A minibinder against a NADH:ubiquinone oxidoreductase intermediate-associated protein 30 domain

A surface that mixes nonpolar side chains, open loops and positive charges poses a problem of balance. Covering nonpolar groups releases water favorably, but any polar group buried along with them needs a new partner. The site studied here, on a NADH:ubiquinone oxidoreductase intermediate-associated protein 30 domain-containing protein from Pseudomonadota, placed a methionine and aromatic rings beside a loop of asparagines and glycines, with several arginines close by.

Target sequence: MTNRRQALCGLLAGPLLALPLKAEPMRPIADFSWRYAADTVMGGVSAGRGWVEDGVLRLTGTVSTANNGGFIQVRTDLPDGLSDTILHLRVRGNGERYFVHLRSVQSTRPWMSYRAEFPTTADWTDITLPLTAFTPSRDGMPAQIAAEDVRSLGIVAYGRDHEADVSVSHISV

Starting design, a helical minibinder of 64 residues: QDEKEIKEIKKEYDKLMKKALKNEEAIIELFKFLREQMKKSPKVAKVAKFYFKKGQEEFFDDLA

In silico complex, binder last:
Amino acid sequence: MTNRRQALCGLLAGPLLALPLKAEPMRPIADFSWRYAADTVMGGVSAGRGWVEDGVLRLTGTVSTANNGGFIQVRTDLPDGLSDTILHLRVRGNGERYFVHLRSVQSTRPWMSYRAEFPTTADWTDITLPLTAFTPSRDGMPAQIAAEDVRSLGIVAYGRDHEADVSVSHISV
Amino acid sequence: QDEKEIKEIKKEYDKLMKKALKNEEAIIELFKFLREQMKKSPKVAKVAKFYFKKGQEEFFDDLA
């Protein structure tokens, strides 16, 4: 015996919801192509290496500010920008502080960067860097970088004499 | 002679600087050019070092 109330419940069937957005998973660092560079390209004397080993991006070396230098880095292109306004990384290091440098498609000088600092410990930690925490490298740049405008990302040991030893296993982009 | 080379360094620096304001590869080319000039006579090398330091001040943040 069919109940009239059951027939009315059929009118409440909503459309099939396809949720096109998922939480952005942390991606293994090996999904990206990393290139090492040092201040030697501009006459500095820092000495280091950057490589991926067993799914871990490693940046190690001696950073020296001599000869107006002061960096070693590893960098990847991000041709589609960032998918979110918060960058997440899983990192480990020697207790020094390191930087993420982002380069933008938006400017009269497209190679200018936006920078945010992060700490390290000997243990793996998850770091959260909202784009609002990034500061421009030069006066006259837009104060913030939009996620869709990001075109490259670097892990950088920067700005002072120190020994660099930082590792990254995962990144959200 | 040295004076002729110093004039050429300034001319080439100005040309490469104009490119370098738009292009990271041109920044690298600028420093390569000046490093080659530093291998020349002491007088030429001194001028090349002057321009090299100017380039470092201009582009450090672009390369880092």

All structures and outcomes were computed predictions, and none was checked by experiment. Each variant was made from, and compared with, the best design so far, called the parent. Mutations always refer to the binder.

The first variant was Lys22→Leu + Gln56→Asp + Ala64→Val. Lys22 had grazed target Pro110 and Trp111. Gln56 had hydrogen-bonded to target Asn68 and the backbone of Met42 and Asn67, while Ala64 lay against target Phe71 and Tyr158, its backbone bonded to His101. Predicted binding was far weaker, and the binder could not be placed reliably. Aspartate cannot donate hydrogen bonds as glutamine does, a possible cause, although the mutations were not tested apart.

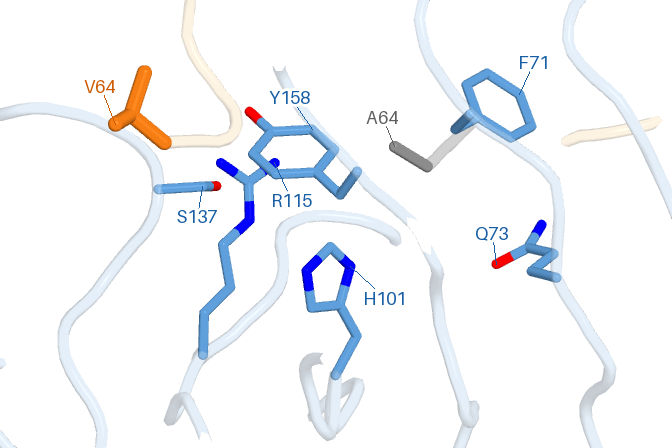
Ala64→Val, laid onto the parent's pose near target Phe71, His101 and Tyr158, with the old side chain gray, the new one orange and target residues blue. Each close-up shows one of several predicted models, with close polar atoms joined by dashes; some don't hold up in repeat predictions, and the text doesn't count them.

Phe60→Lys replaced a ring that rested on target Met42, Gly69, Gly70, Phe71 and Tyr158. The modelled interaction was essentially unchanged, and the parent was kept. The lysine only brushed target Met42, and binder residues 61, 63 and 64 lost some packing too. The contacts did not explain why these losses cost so little.

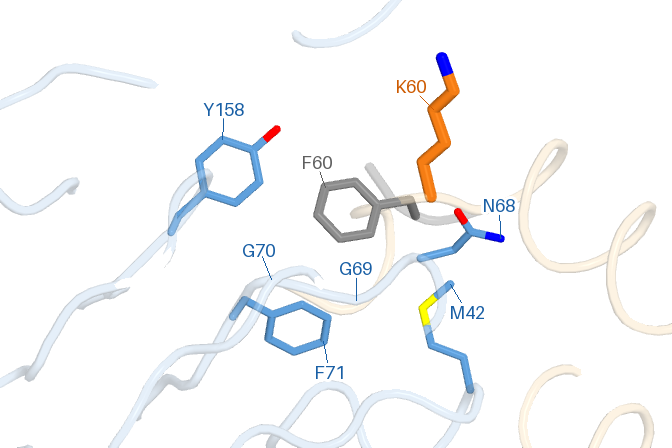
Phe60→Lys beside target Met42, Gly69, Phe71 and Tyr158.

Arg35→Gln altered a residue in the second helix that hydrogen-bonded to the backbone of target Val41. The variant was predicted to bind about as well as the parent and was not retained. Gln35 made only glancing contact with target Gly43, suggesting that the hydrogen bond had contributed little.

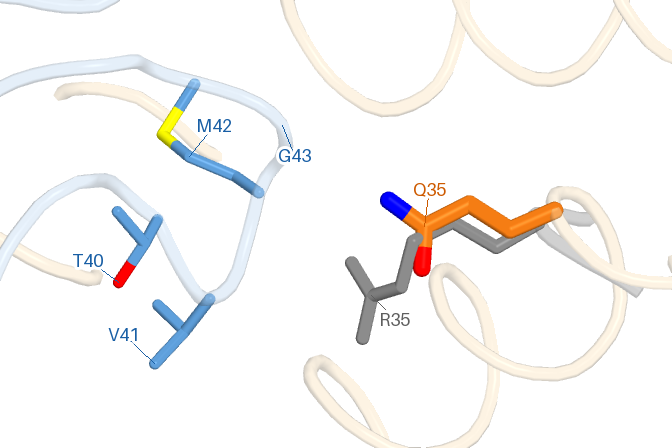
Arg35→Gln near target Thr40, Val41, Met42 and Gly43.

Arg35→Glu + Glu58→Arg + Phe59→Ser changed the same arginine along with part of the third helix. Glu58 had formed salt bridges with target Arg109 and Arg138, both lightly touched by Phe59. Predicted binding stayed level, and the parent stood. Arg58 kept a backbone hydrogen bond to target Arg138, while Glu35 and Ser59 had no lasting contact. The lost bridges may have been worth little here, as is common when water competes for the charges.

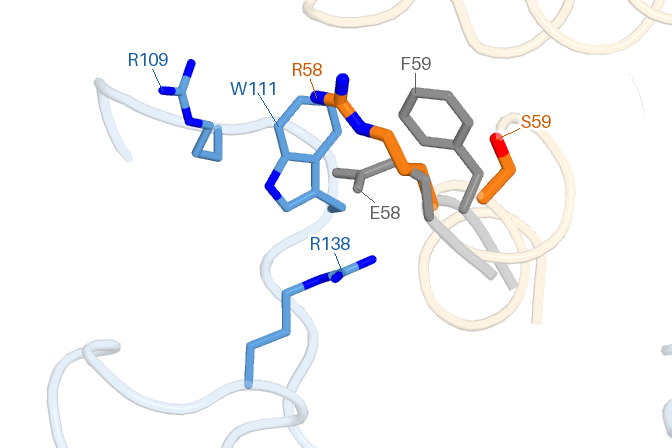
Glu58→Arg + Phe59→Ser with target Arg109, Trp111 and Arg138.

Ala64→Ile enlarged the binder's C-terminal residue, which sat against target Phe71 and Tyr158. This was predicted to boost binding greatly, and the variant became the parent. Ile64 kept those contacts, extended its packing to target His101, Arg115 and Val156, and added a backbone hydrogen bond to Arg75. The larger side chain probably covered the target's strands more fully, outweighing a lost hydrogen bond between binder Asp61 and target Tyr158.

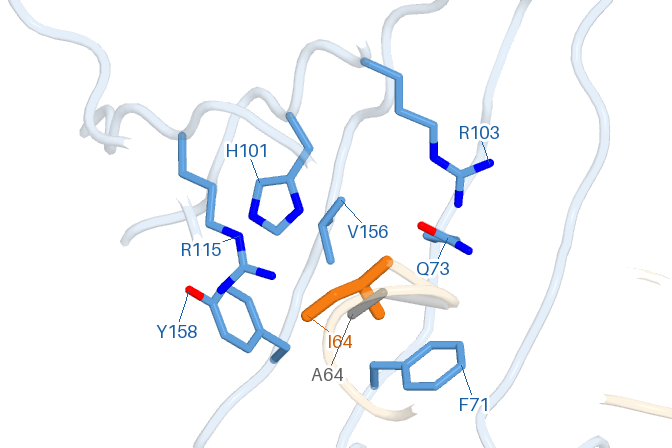
Ala64→Ile among target Phe71, His101, Arg115, Val156 and Tyr158.

Gln56→Tyr + Asp61→Tyr put rings at two polar positions. Gln56 had bonded to target Met42, Asn67 and Asn68, and Asp61 had formed a salt bridge with target Arg115. The modelled interaction got much weaker, with no dependable binding arrangement. Tyrosine may have been too bulky for the glutamine's place, though removing the charge at 61 could also have mattered.

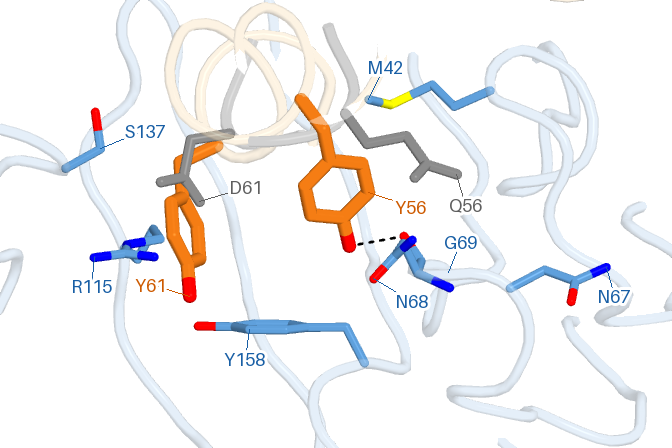
Gln56→Tyr + Asp61→Tyr near target Met42, Asn67, Asn68 and Arg115.

In Glu24→Lys + Glu58→Ala + Phe60→Ala, the original glutamates had paired with target Arg103 and Arg109, respectively, and the ring had covered the patch around target Met42 and Phe71. This variant was predicted to bind far worse. Its position on the target was uncertain, plausibly because it gave up salt bridges and packing together while bringing a positive charge toward an arginine.

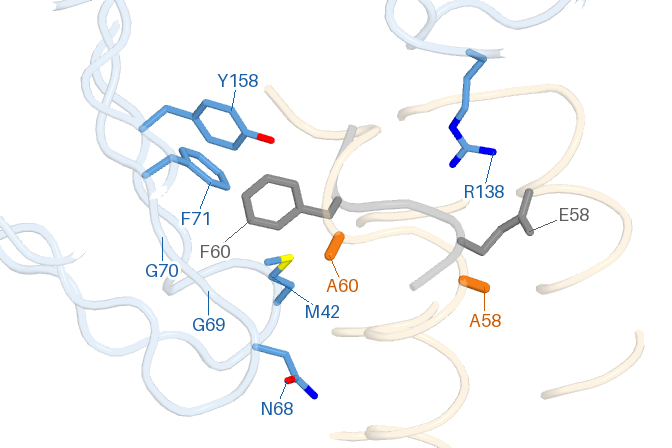
Glu58→Ala + Phe60→Ala with target Met42, Phe71, Arg138 and Tyr158.

Next came Leu21→Glu + Arg35→Leu + Asp61→Glu. In this parent, Leu21 had grazed target Arg109, Arg35 had skimmed target Thr40, Val41 and Gly43, and Asp61 had held target Arg115 through packing, a backbone hydrogen bond and a salt bridge. Predicted binding was stronger, and all three mutations were carried forward. Glu21 gained a salt bridge and a backbone-to-backbone hydrogen bond with target Arg109, Leu35 had no stable contact, and Glu61 kept only the bridge. Binder Lys22 now leaned on target Thr108, and binder Glu58 and Phe59 on target Arg109, while binder Phe60 and Ile64 lost some packing. Closer engagement of that target loop may have explained the gain, but no single mutation could be credited.

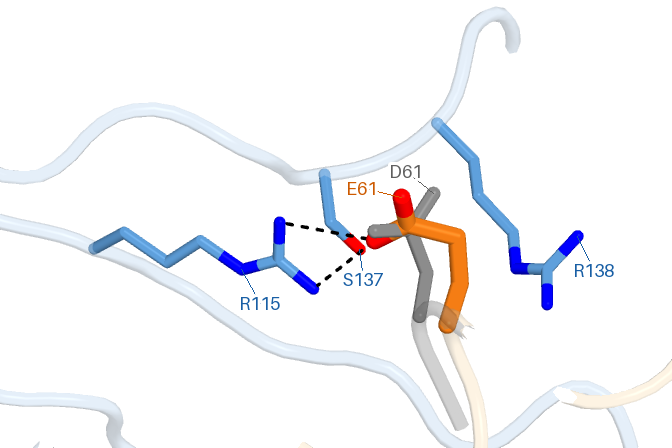
Asp61→Glu beside target Arg115, Ser137 and Arg138.

Ile64→Met exchanged the branched side chain lying against target Phe71, His101, Arg115 and Tyr158 for an unbranched one. The mutation was predicted to diminish binding. Met64 reached target Val156 but lost the contact with Arg115 and the backbone bond to Arg75, and binder Ile27 parted from target Trp111. The stiffer isoleucine perhaps held the chain end in place better.

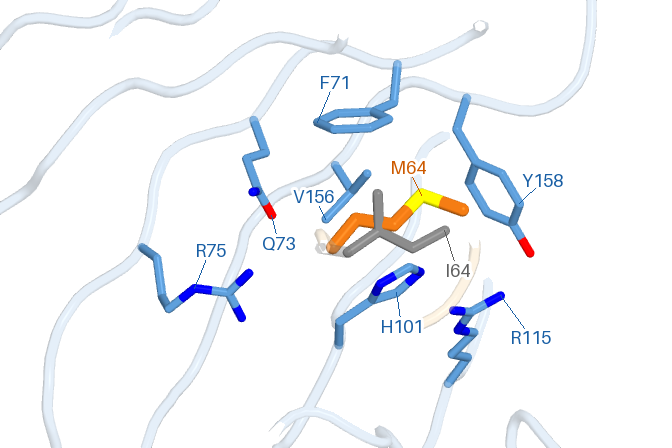
Ile64→Met among target Phe71, Arg75, His101, Arg115 and Val156.

Phe60→Tyr + Ile64→Ala added a hydroxyl to the ring touching target Met42, Gly69 and Phe71, and shortened the terminal residue on the target's strands. Predicted binding was much weaker. Tyr60 kept the ring's contacts and added target Tyr158, whereas Ala64 lost packing against target His101 and Arg115 and the bond to Arg75. Binder residues 21, 22 and 58 also lost contacts with target Thr108 or Arg109, although hydrogen bonds appeared elsewhere. Given the earlier gain from isoleucine alone, its removal was the likelier cause.

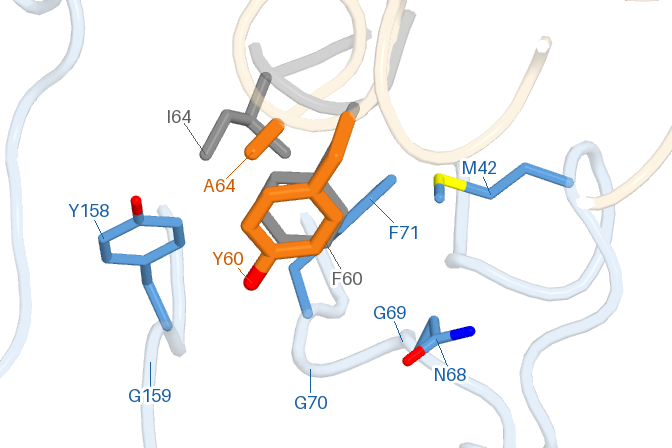
Phe60→Tyr + Ile64→Ala near target Met42, Gly69, Phe71 and Tyr158.

Phe60→Lys was then repeated in the current parent, removing the ring from target Met42, Gly69 and Phe71. This time the modelled interaction got far weaker. Lys60 lay along target Met42, Asn68 and Gly69 and bonded to the Gly69 backbone, but binder Glu21 and Lys22 lost their hold on target Arg109 and Thr108. The ring may have supported an arrangement that the starting design lacked, which would explain how one mutation could be neutral there and costly here.

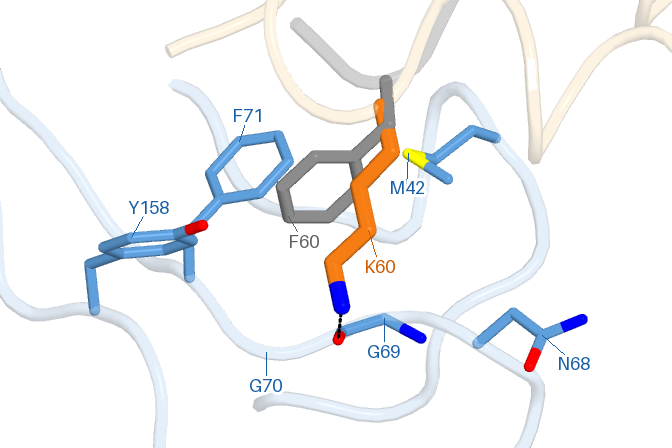
Phe60→Lys with target Met42, Asn68, Gly69 and Phe71.

Lys22→Glu reversed the charge of a residue resting against target Thr108. Predicted binding hardly moved, and the parent was retained. Glu22 made the same contact, which apparently did not depend on charge.

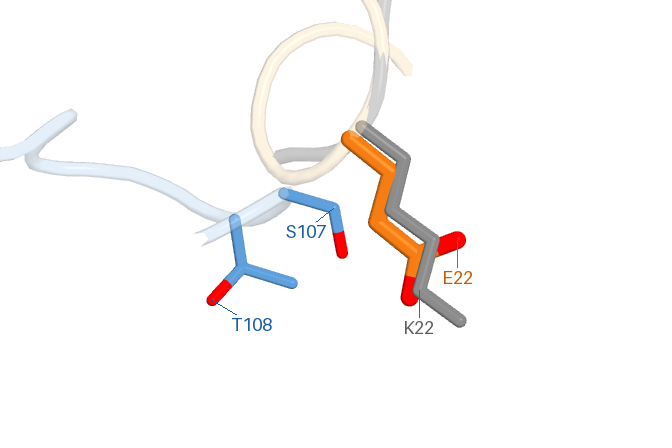
Lys22→Glu beside target Ser107 and Thr108.

Gln56→Ser shortened the side chain that lay against target Met42 and Asn68 and hydrogen-bonded to both, as well as to Asn67. The variant was predicted to bind far worse, and no trustworthy model of the complex emerged. Serine, though polar, was probably too short to span those partners. This isolated the importance of the glutamine, which the earlier combinations had only suggested.

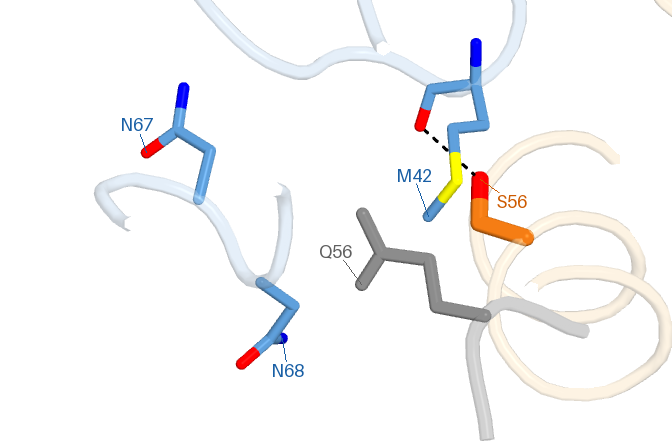
Gln56→Ser near target Met42, Asn67 and Asn68.

Phe52→Leu + Lys53→Glu changed neighbors in the third helix. Phe52 had pressed against target Met42 and Gly43, and Lys53 had just reached target Asn68. The modelled interaction got stronger, making this the new parent. Leu52 only grazed target Met42, and Glu53 remained at the edge of target Asn68. Binder Leu35 settled against target Gly43, but the binder lost its Glu21 salt bridge, its Lys22 packing and a backbone bond from Leu63 to target Arg103. These contacts offered no clear reason for the gain.

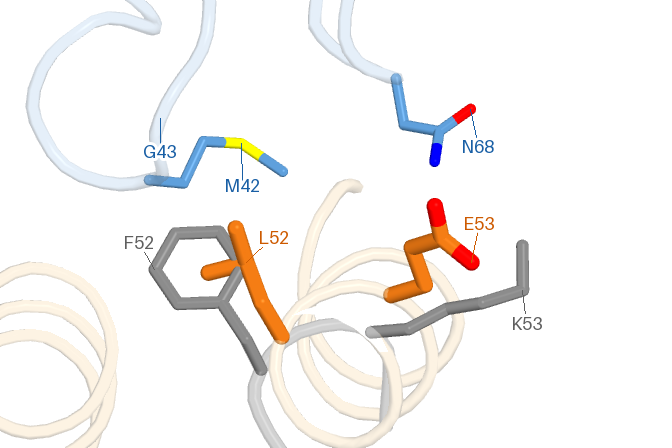
Phe52→Leu + Lys53→Glu with target Met42, Gly43 and Asn68.

Tyr13→Phe removed a hydroxyl from a residue in the first helix that had no persistent contact with the target. Predicted binding was about the same, and the mutation was not kept. Phe13 likewise stayed clear of the interface, presumably the reason it made no difference.

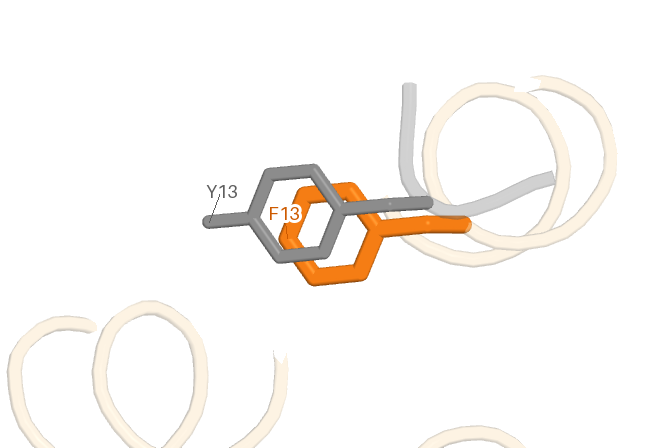
Tyr13→Phe, with no target residue close enough to be drawn.

Glu58→Pro replaced a salt-bridge partner of target Arg109. It was predicted to diminish binding. Pro58 made a backbone hydrogen bond to that arginine instead, and binder Glu21 regained its bridge. Since an earlier variant had tolerated arginine at 58, proline's tendency to distort a helix seemed a likelier cause than the lost charge alone.

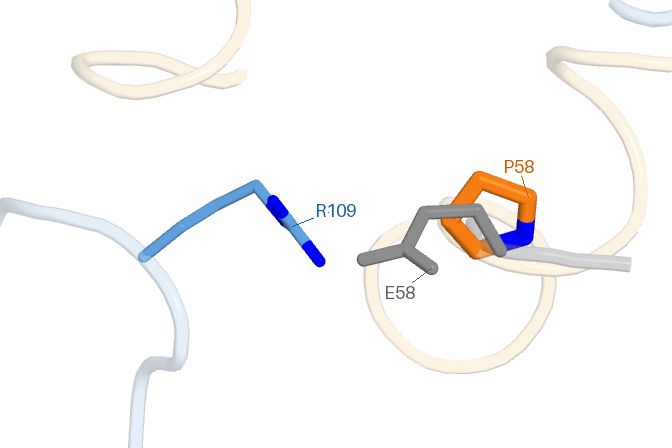
Glu58→Pro beside target Arg109.

Lys22→Glu was tried again, now in a parent whose lysine only skimmed target Thr108. The modelled interaction was comparable, so the parent stayed. Glu22 lightly touched target Ser107 and Thr108, and the bridge from binder Glu21 to target Arg109 returned, suggesting that this bridge counted for little by itself.

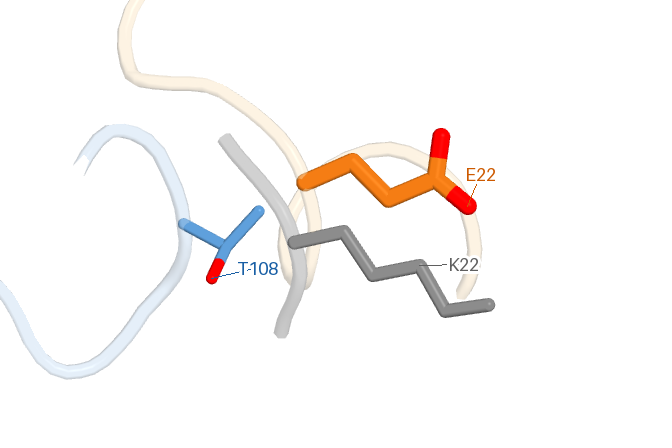
Lys22→Glu near target Thr108.

In Phe31→Leu + Leu35→Phe + Gln56→Ala, Phe31 had rested on target Met42, Leu35 had rested on target Gly43, and Gln56 had linked target Met42, Asn67 and Asn68. Predicted binding was far weaker, and the binder had no well-defined placement. Loss of the glutamine's amide fitted every earlier result at 56, although the other mutations may have contributed.

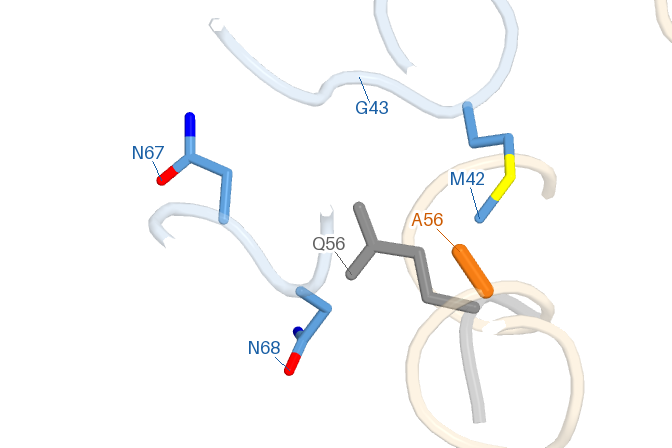
Gln56→Ala with target Met42, Gly43, Asn67 and Asn68.

The best design overall carried Leu21→Glu + Arg35→Leu + Phe52→Leu + Lys53→Glu + Asp61→Glu + Ala64→Ile. It was predicted to bind far better than the starting design, and its interface was modelled with confidence.

Final sequence: QDEKEIKEIKKEYDKLMKKAEKNEEAIIELFKFLLEQMKKSPKVAKVAKFYLEKGQEEFFEDLI

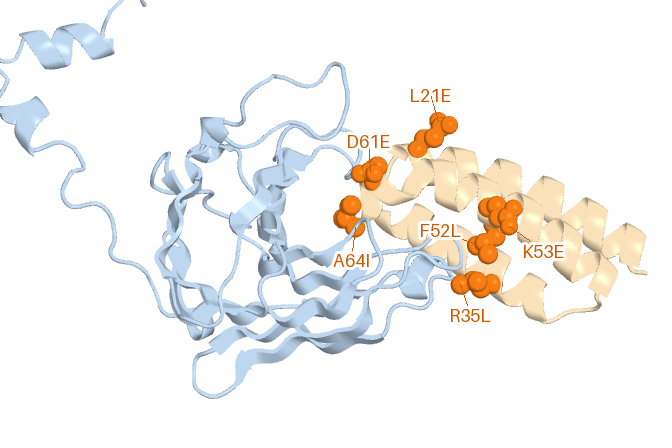
The whole final complex, with the target pale blue, the binder pale orange and the side chains that differ from the start as orange spheres.

The predictions favored a binder anchored through its third helix and C-terminus. Position 56 called for glutamine, whose amide reached target Asn68 and the backbone of Met42 and Asn67. Position 64 called for a substantial nonpolar side chain against target Phe71, His101, Arg115 and Tyr158, with branched isoleucine preferred to methionine or alanine. Phenylalanine was favored over lysine at 60 once the surrounding interface had developed. Binder Phe31, Phe60 and Leu63 gathered around target Met42, and binder Ile28 covered target Val41. Acidic binder residues at 24, 58, 61 and 62 met target Arg103, Arg109, Arg115 and Arg138, although no single salt bridge was shown to be essential.

Binder positions 13, 22 and 35 tolerated the single mutations tried there. The predictions argued against replacing Gln56, shrinking Ile64, putting proline at 58, or stripping acidic and aromatic contacts together. They also showed that a mutation tolerated in one parent could not be assumed harmless in the next.